Researcher: What makes this site hard to bind? The target is a peptidoglycan-recognition protein LF-like protein from Macrosteles quadrilineatus, and we have a 78-residue helical minibinder against it.

Modeller: The site mixes two chemistries. Aromatic and aliphatic side chains form a greasy center, while acids and a few bases sit around and between them. A binder has to bury nonpolar groups without leaving its own charges beside like ones. Every verdict on binding here is read from the interfaces of computed structures; neither the structures nor the outcomes are measured.

Researcher: These are the two chains, numbered along each sequence as shown.

Target sequence: MARKEGQYAQFIPRQMWKADPEFPKGMTPLKTPVENVVAAWTNTPPCSSPQECMTAVRMIQKKHVESGLPDIAHNFLIGGDGRIYEGRGWRHQGPVYPETVEDHERLNNNCVEIAFIDWAYDQKQTIFFETMDVLVGQVQEFGHITEAFSLYLSLRGDIVLFERYSKDKAKQVF

Starting binder: DDAELFFALLNIVRSYFEEFARRNRRSRPYARRVIAASRRTARQIRRGRRFRSFREVIRNIRRAAGGPDGDEVFALLE

This is the structural model for those sequences.
């Protein structure tokens, strides 16, 4: 059993952090269930409260839209407050990885990208992985991530396979 | 140079396996070996060892740790 009983994280939908645009267009539907999760970092200042984190998410969306994207690129974000922030969610494809990424064909339209609102070099990495574990479990329960999946890390444009998960034994426990 | 990014990767590895060790008593010895390998790799980099990529660093740690225990919890890496 990977998670303790009763572990939850608060989910902050787009409306709550006041996404602008609220209903962007021009995104590709995500083909679920996906086989991969990509852990990434925003490389922006960390946030420690819901108010700080909602402001951070709005700023990240603004930056991505100003760079030519239709919306914030990430499917989900996690703040230092231990909360999950809705990006593109599971209904739309997140980032499109270029041919320079070795596994790009395996990853494109076959992953959810979850970004920690912090610097990759910061010491506070455990809350990211604790909260990500909750999120992935919830998304799997909804059927949007396969029972066996791969975890990749994205660090400054380099994406590397980090771990593989199988739920054959965990499925029997639940 | 890229040393700062490699130290970030090593911190991420340690953080991930610290959480893994808390959740899974059976795999705790493997997680501890990974953490130790990460610390040794950090020392190697401080002494001038160069790695070509994040993938090379991950492979180095995995080999030093002897792979995962308990296939029931984690799939083998390719």

Modeller: In the starting model, helix 1 of the binder does most of the work. I12 packs against the target's W41, F129 and L155, V13 against F162, and Y16 against F129 and F162. Around them, R22 pairs with the target's E130 and R23 with D133. Helix 3 adds F54 on L155, D158 and V160, I58 on F162, and R55 in a salt bridge with E102.

Researcher: Start at the far end of the binder. E78 is the last residue, in a loop, with no steady target contact. What does E78D do?

Modeller: It is predicted to leave binding about the same. D78 keeps the negative charge on a shorter side chain and also finds no steady partner. The pose shifts, but the current lead remains the starting design.

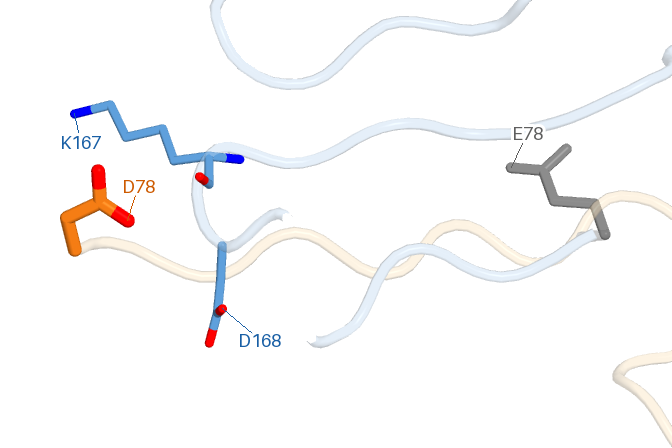
Close-up of E78D, with the old binder laid onto the new pose: old side chain gray, new one orange, and the target's K167 and D168 blue. Only one of the repeated predictions is pictured each time, with dashes for its possible hydrogen bonds; the text follows the consensus of the predictions, so the two can differ.

Researcher: Next is S15P. S15 lies within helix 1 and packs on the target's Q125.

Modeller: That mutation is disfavored by the calculation. The model gives no dependable placement of the variant on the target, so there are no new contacts to compare. A likely reason is that proline fits poorly inside a helix, because its backbone nitrogen has no hydrogen to give. The lead is unchanged.

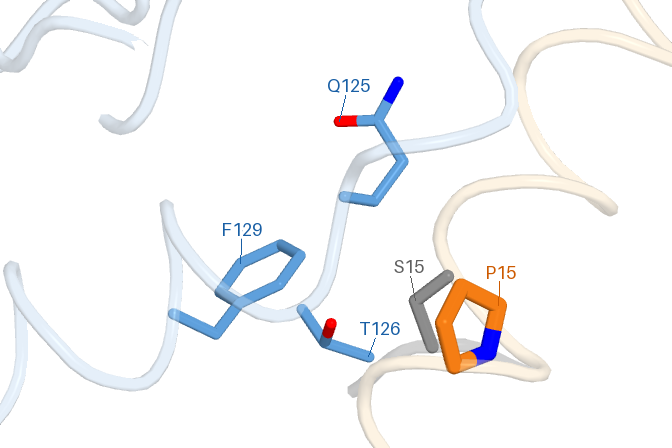
Close-up of S15P, with the variant laid onto the earlier design's pose and the target's Q125, T126 and F129 shown.

Researcher: Now a pair, L5D+F74W. L5 is near the start of helix 1, against the target's R156. F74 is in the C-terminal loop and only grazes E163.

Modeller: Together they are computed to be unfavorable. An acid at position 5 might have been expected to attract R156, but the variant has no reliably predicted pose, so that idea can't be checked. Nor can the pair be split into a harmful and a harmless half from this result. Both are left out.

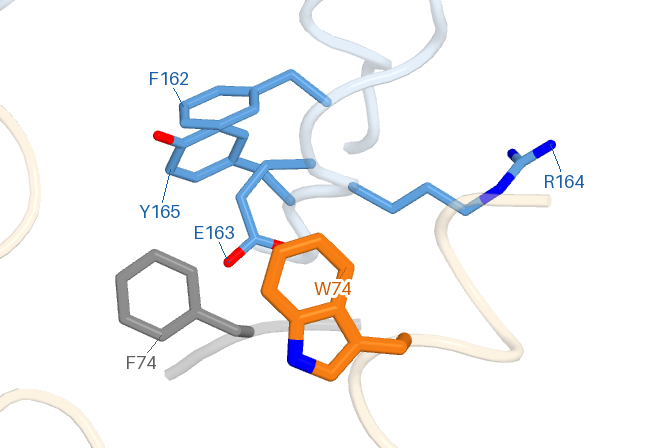
Close-up of F74W, with the variant laid onto the earlier design's pose and the target's F162, E163, R164 and Y165 shown.

Researcher: Another pair is E19D+A75Q. E19 sits on helix 1 and packs on the target's E130, even though both are acids. A75 is in the loop, lightly touching E163 and R164.

Modeller: No real change is predicted. D19 is still an acid close to E130, so the like charges remain, and the packing there is gone. Q75 makes only slight contact with F162 and E163, while I58 loses its packing on F162. The lead stays as it was.

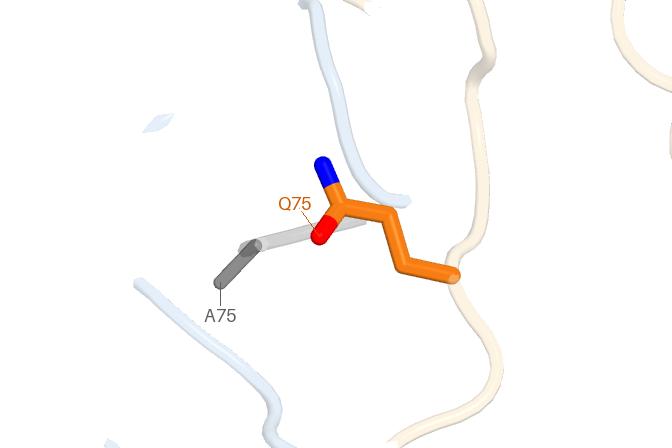
Close-up of A75Q, with the old binder laid onto the new pose; no target residue is close enough to be drawn.

Researcher: What about L5F+L76P? This puts an aromatic ring at position 5 and a proline in the loop, where L76 just brushes the target's R164.

Modeller: The pair is predicted to improve binding, and both mutations enter the current lead. F5 packs on R156 as L5 did, and P76 has a glancing contact with K169. Y16 loses its packing on E163. These contacts don't explain the gain, and it can't be assigned to either mutation alone.

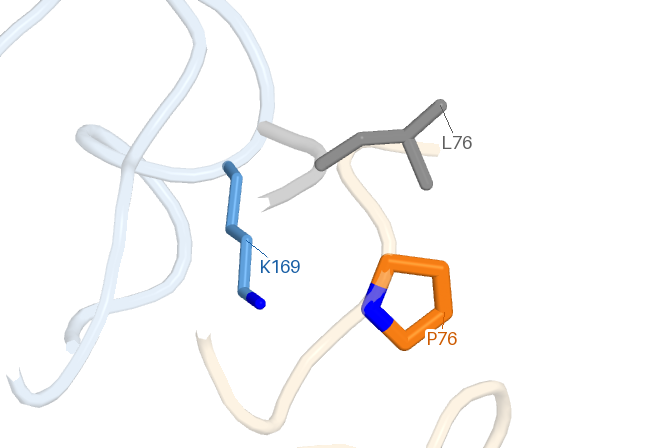
Close-up of L76P, with the old binder laid onto the new pose and the target's K169 shown.

Researcher: Turn to helix 3. F54 packs on L155, D158 and V160 of the target. Does F54Y keep that?

Modeller: It keeps all three contacts, yet it is disfavored by the calculation. The pose also shifts. Tyrosine adds a polar hydroxyl to the ring, which may suit this partly greasy spot less well, but the contact list doesn't settle it. F54 stays.

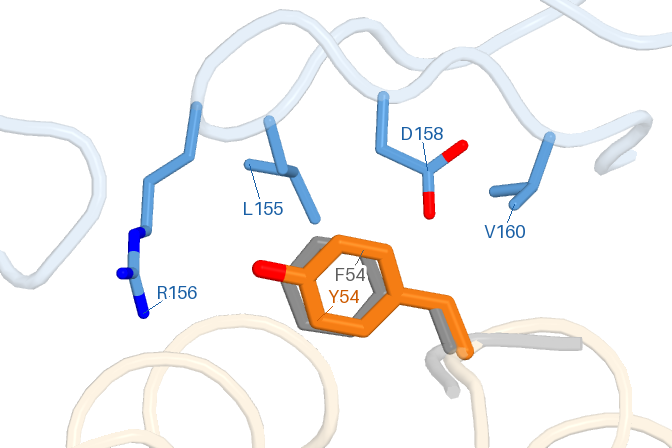
Close-up of F54Y, with the target's L155, R156, D158 and V160 shown.

Researcher: Back to the last residue, with E78N this time. It removes the charge instead of shortening the side chain.

Modeller: This one is predicted to impair binding. Neither E78 nor N78 holds a steady target contact, but the pose shifts and N11, on helix 1, loses its hydrogen bond to the backbone of the target's D122. That loss may contribute, though the route from position 78 to N11 is unclear. The lead keeps E78.

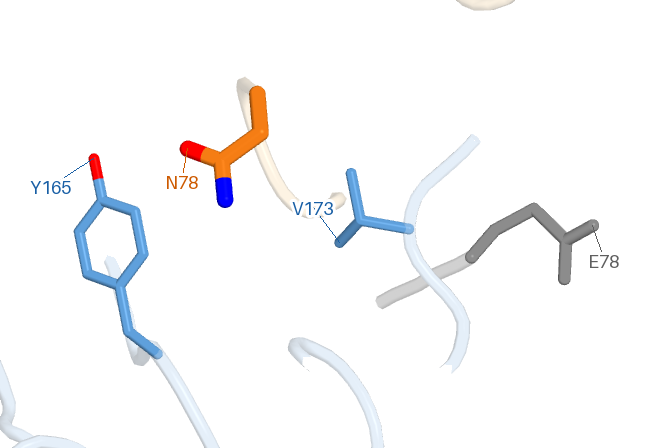
Close-up of E78N, with the old binder laid onto the new pose and the target's Y165 and V173 shown.

Researcher: And E4D, near the start of helix 1? E4 has no steady partner in the current lead.

Modeller: Binding is predicted to get worse, although D4 gains a faint touch on the target's Y121. The charge is the same and the side chain is shorter. Nothing in the contacts accounts for the drop, so E4 is retained.

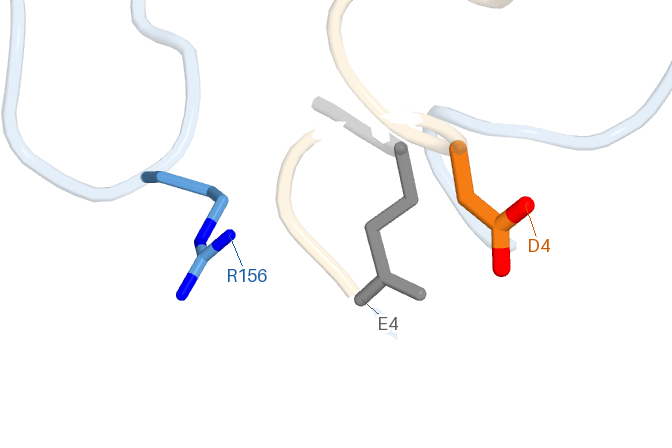
Close-up of E4D, with the target's R156 shown.

Researcher: V73S makes a loop residue small and polar. V73 lightly touches the target's E163 and R164.

Modeller: The calculation sees little difference. S73 has no steady contact, but Y16 regains its packing on E163 and adds a hydrogen bond to it. A small loss in the loop and a gain on helix 1 may roughly cancel. The lead does not change.

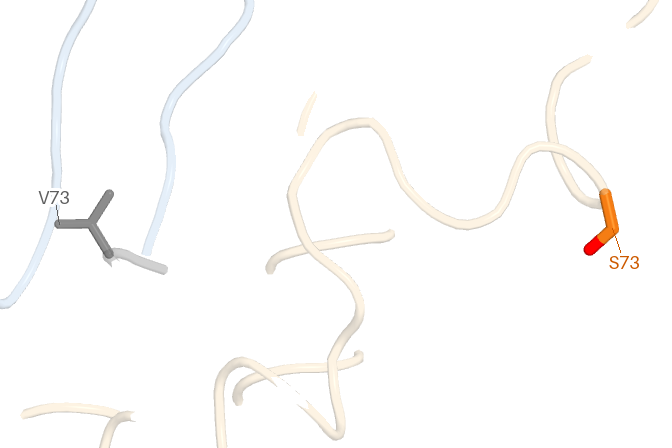
Close-up of V73S, with the old binder laid onto the new pose; no target residue is close enough to be drawn.

Researcher: Return to position 19, where E19 faces the target's E130. What does E19V do?

Modeller: It is strongly favored by the calculation, a large predicted gain from a single mutation, and V19 joins the lead. The old side chain placed an acid beside an acid. V19 packs on T126, F129 and E130 instead. The likely reason is that valine removes the like-charge clash and offers a nonpolar surface to F129. Nearby, F5 now reaches L155, S15 packs on F129, and Y16 packs on E163.

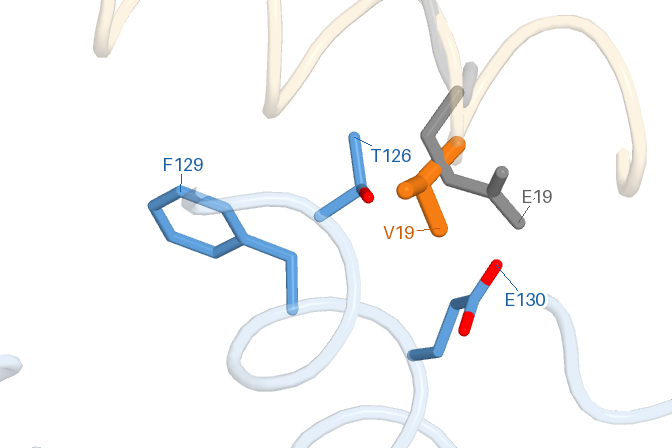
Close-up of E19V, with the target's T126, F129 and E130 shown.

Researcher: F17H swaps a ring that only brushes the target's F162 and E163 for a more polar one.

Modeller: Binding is predicted to stay about level. H17 forms a hydrogen bond to E163, L9 gains packing on L155, and I58 gains V160. Against that, F5 loses L155, F54 loses L153, and R55 loses a salt bridge with D158. The mixed exchange is consistent with no net change, and F17 remains.

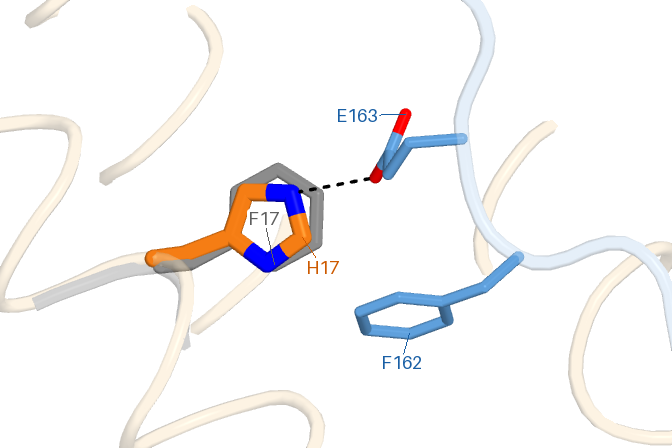
Close-up of F17H, with the target's F162 and E163 shown.

Researcher: Then R23F. R23 on helix 1 holds a salt bridge with the target's D133.

Modeller: The mutation is computed to be unfavorable. F23 gives up that salt bridge and packs on A2 and R3, at the start of the target chain. R55 also loses its salt bridge with D158, and F54 its packing there. Phenylalanine cannot replace arginine's positive charge beside an acid, which probably matters here. R23 stays in the lead.

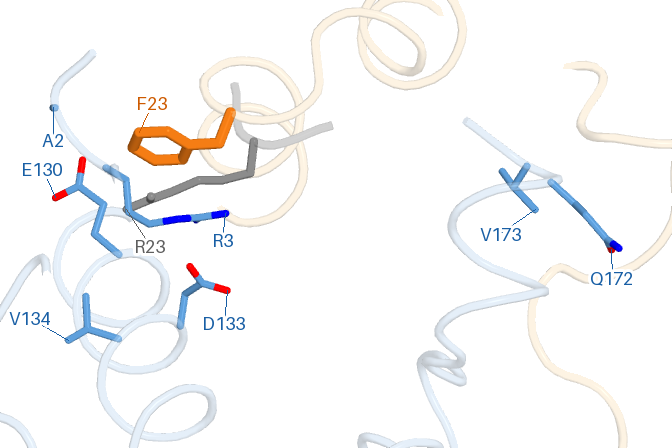
Close-up of R23F, with the target's A2, R3, E130, D133, V134, Q172 and V173 shown.

Researcher: Position 5 again, with F5R. F5 now packs on the target's L155 and R156, so this puts a base next to a base, but D158 is also near.

Modeller: F5R is predicted to improve binding, and R5 replaces F5 in the lead. R5 still packs on R156 and forms a salt bridge with D158, which plausibly outweighs the nearby like charge and the lost contact with L155. A8 takes up packing on L155, and E4 gains a hydrogen bond to Y121. N11 now bonds to the backbone of Y121 rather than D122, while D2 loses its salt bridge with R156.

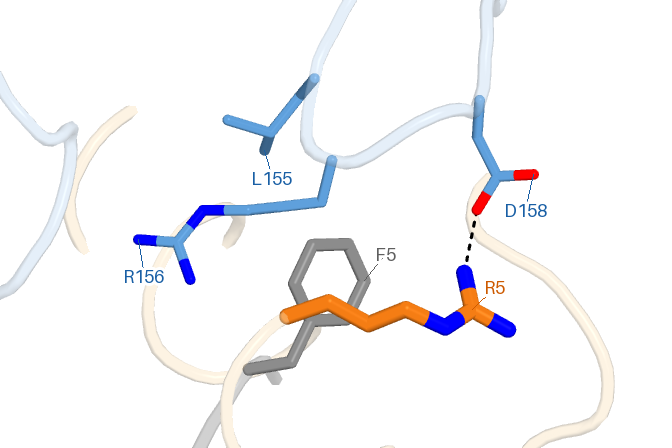
Close-up of F5R, with the target's L155, R156 and D158 shown.

Researcher: A8 now rests on L155. Would A8E do better by reaching for R156?

Modeller: It reaches R156, but the predicted effect is neutral. E8 makes the salt bridge and packs on A120 and Y121, while the contact with L155 goes and E4 loses its hydrogen bond to Y121. The new charge pair may simply be paid for by those losses. A8 is kept.

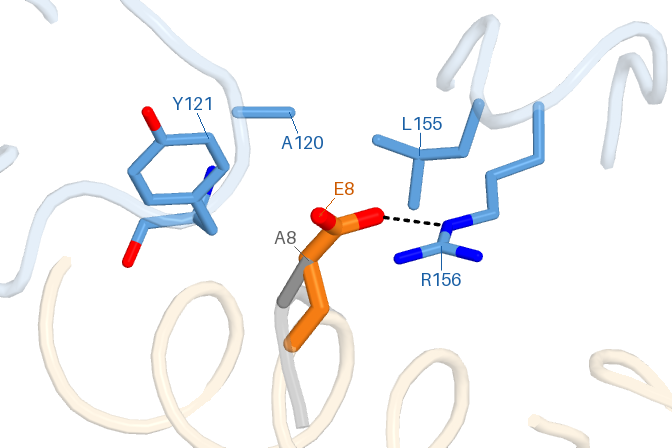
Close-up of A8E, with the target's A120, Y121, L155 and R156 shown.

Researcher: Finally, F74W on its own. F74 grazes E163 and F174 in the current lead.

Modeller: Alone, it makes no clear difference to predicted binding. W74 packs more firmly, on F162 and E163, and I58 regains F162, but A8 loses L155. More contact in this loop does not translate into a predicted gain, and F74 stays.

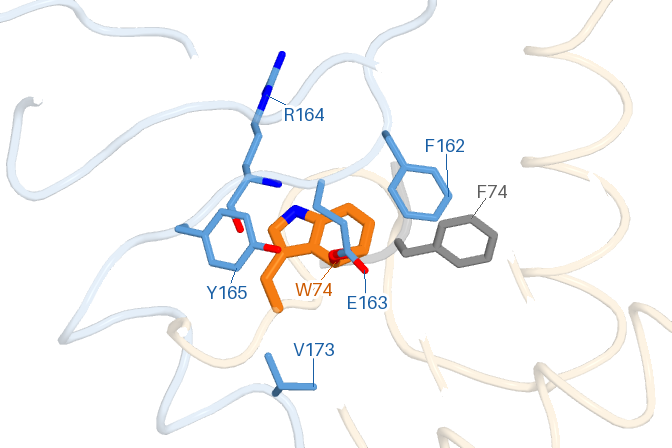
Close-up of F74W, with the old binder laid onto the new pose and the target's F162, E163, R164, Y165 and V173 shown.

Researcher: So which design stands at the end?

Modeller: The starting binder with L5R+E19V+L76P. It is computed to be far more favorable than the start, with a confidently predicted interface.

Final binder: DDAERFFALLNIVRSYFEVFARRNRRSRPYARRVIAASRRTARQIRRGRRFRSFREVIRNIRRAAGGPDGDEVFAPLE

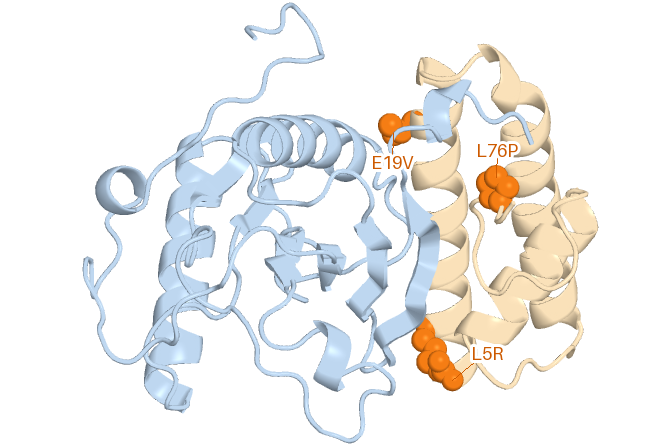
The whole final complex, with the target pale blue, the binder pale orange, and the side chains that differ from the start as orange spheres.

Researcher: What does this target want from a binder?

Modeller: The predictions favor a helix 1 that is nonpolar at its center and charged only where the target offers an opposite charge. I12, V13 and Y16 cover the greasy patch around W41, F129, L155 and F162. Position 19 wants a small nonpolar side chain beside F129: valine brings the largest gain, while aspartate, tested together with A75Q, brings none.

Arginine suits position 23, facing D133, and R22 pairs with E130, though position 22 is never varied. At position 5, arginine is favored over phenylalanine, probably through D158. Aspartate there fails alongside F74W; since F74W alone is neutral in a later lead, L5D is the likelier culprit, but that isn't proven.

On helix 3, keep phenylalanine at 54 rather than tyrosine. Avoid proline at 15, and keep glutamate at 4 even though the reason is unclear. At the C-terminal end, position 78 tolerates aspartate but not asparagine, and substitutions at 73 and 74 change little. P76 belongs to the final design, but its own share of the gain remains unknown because it arrived with L5F.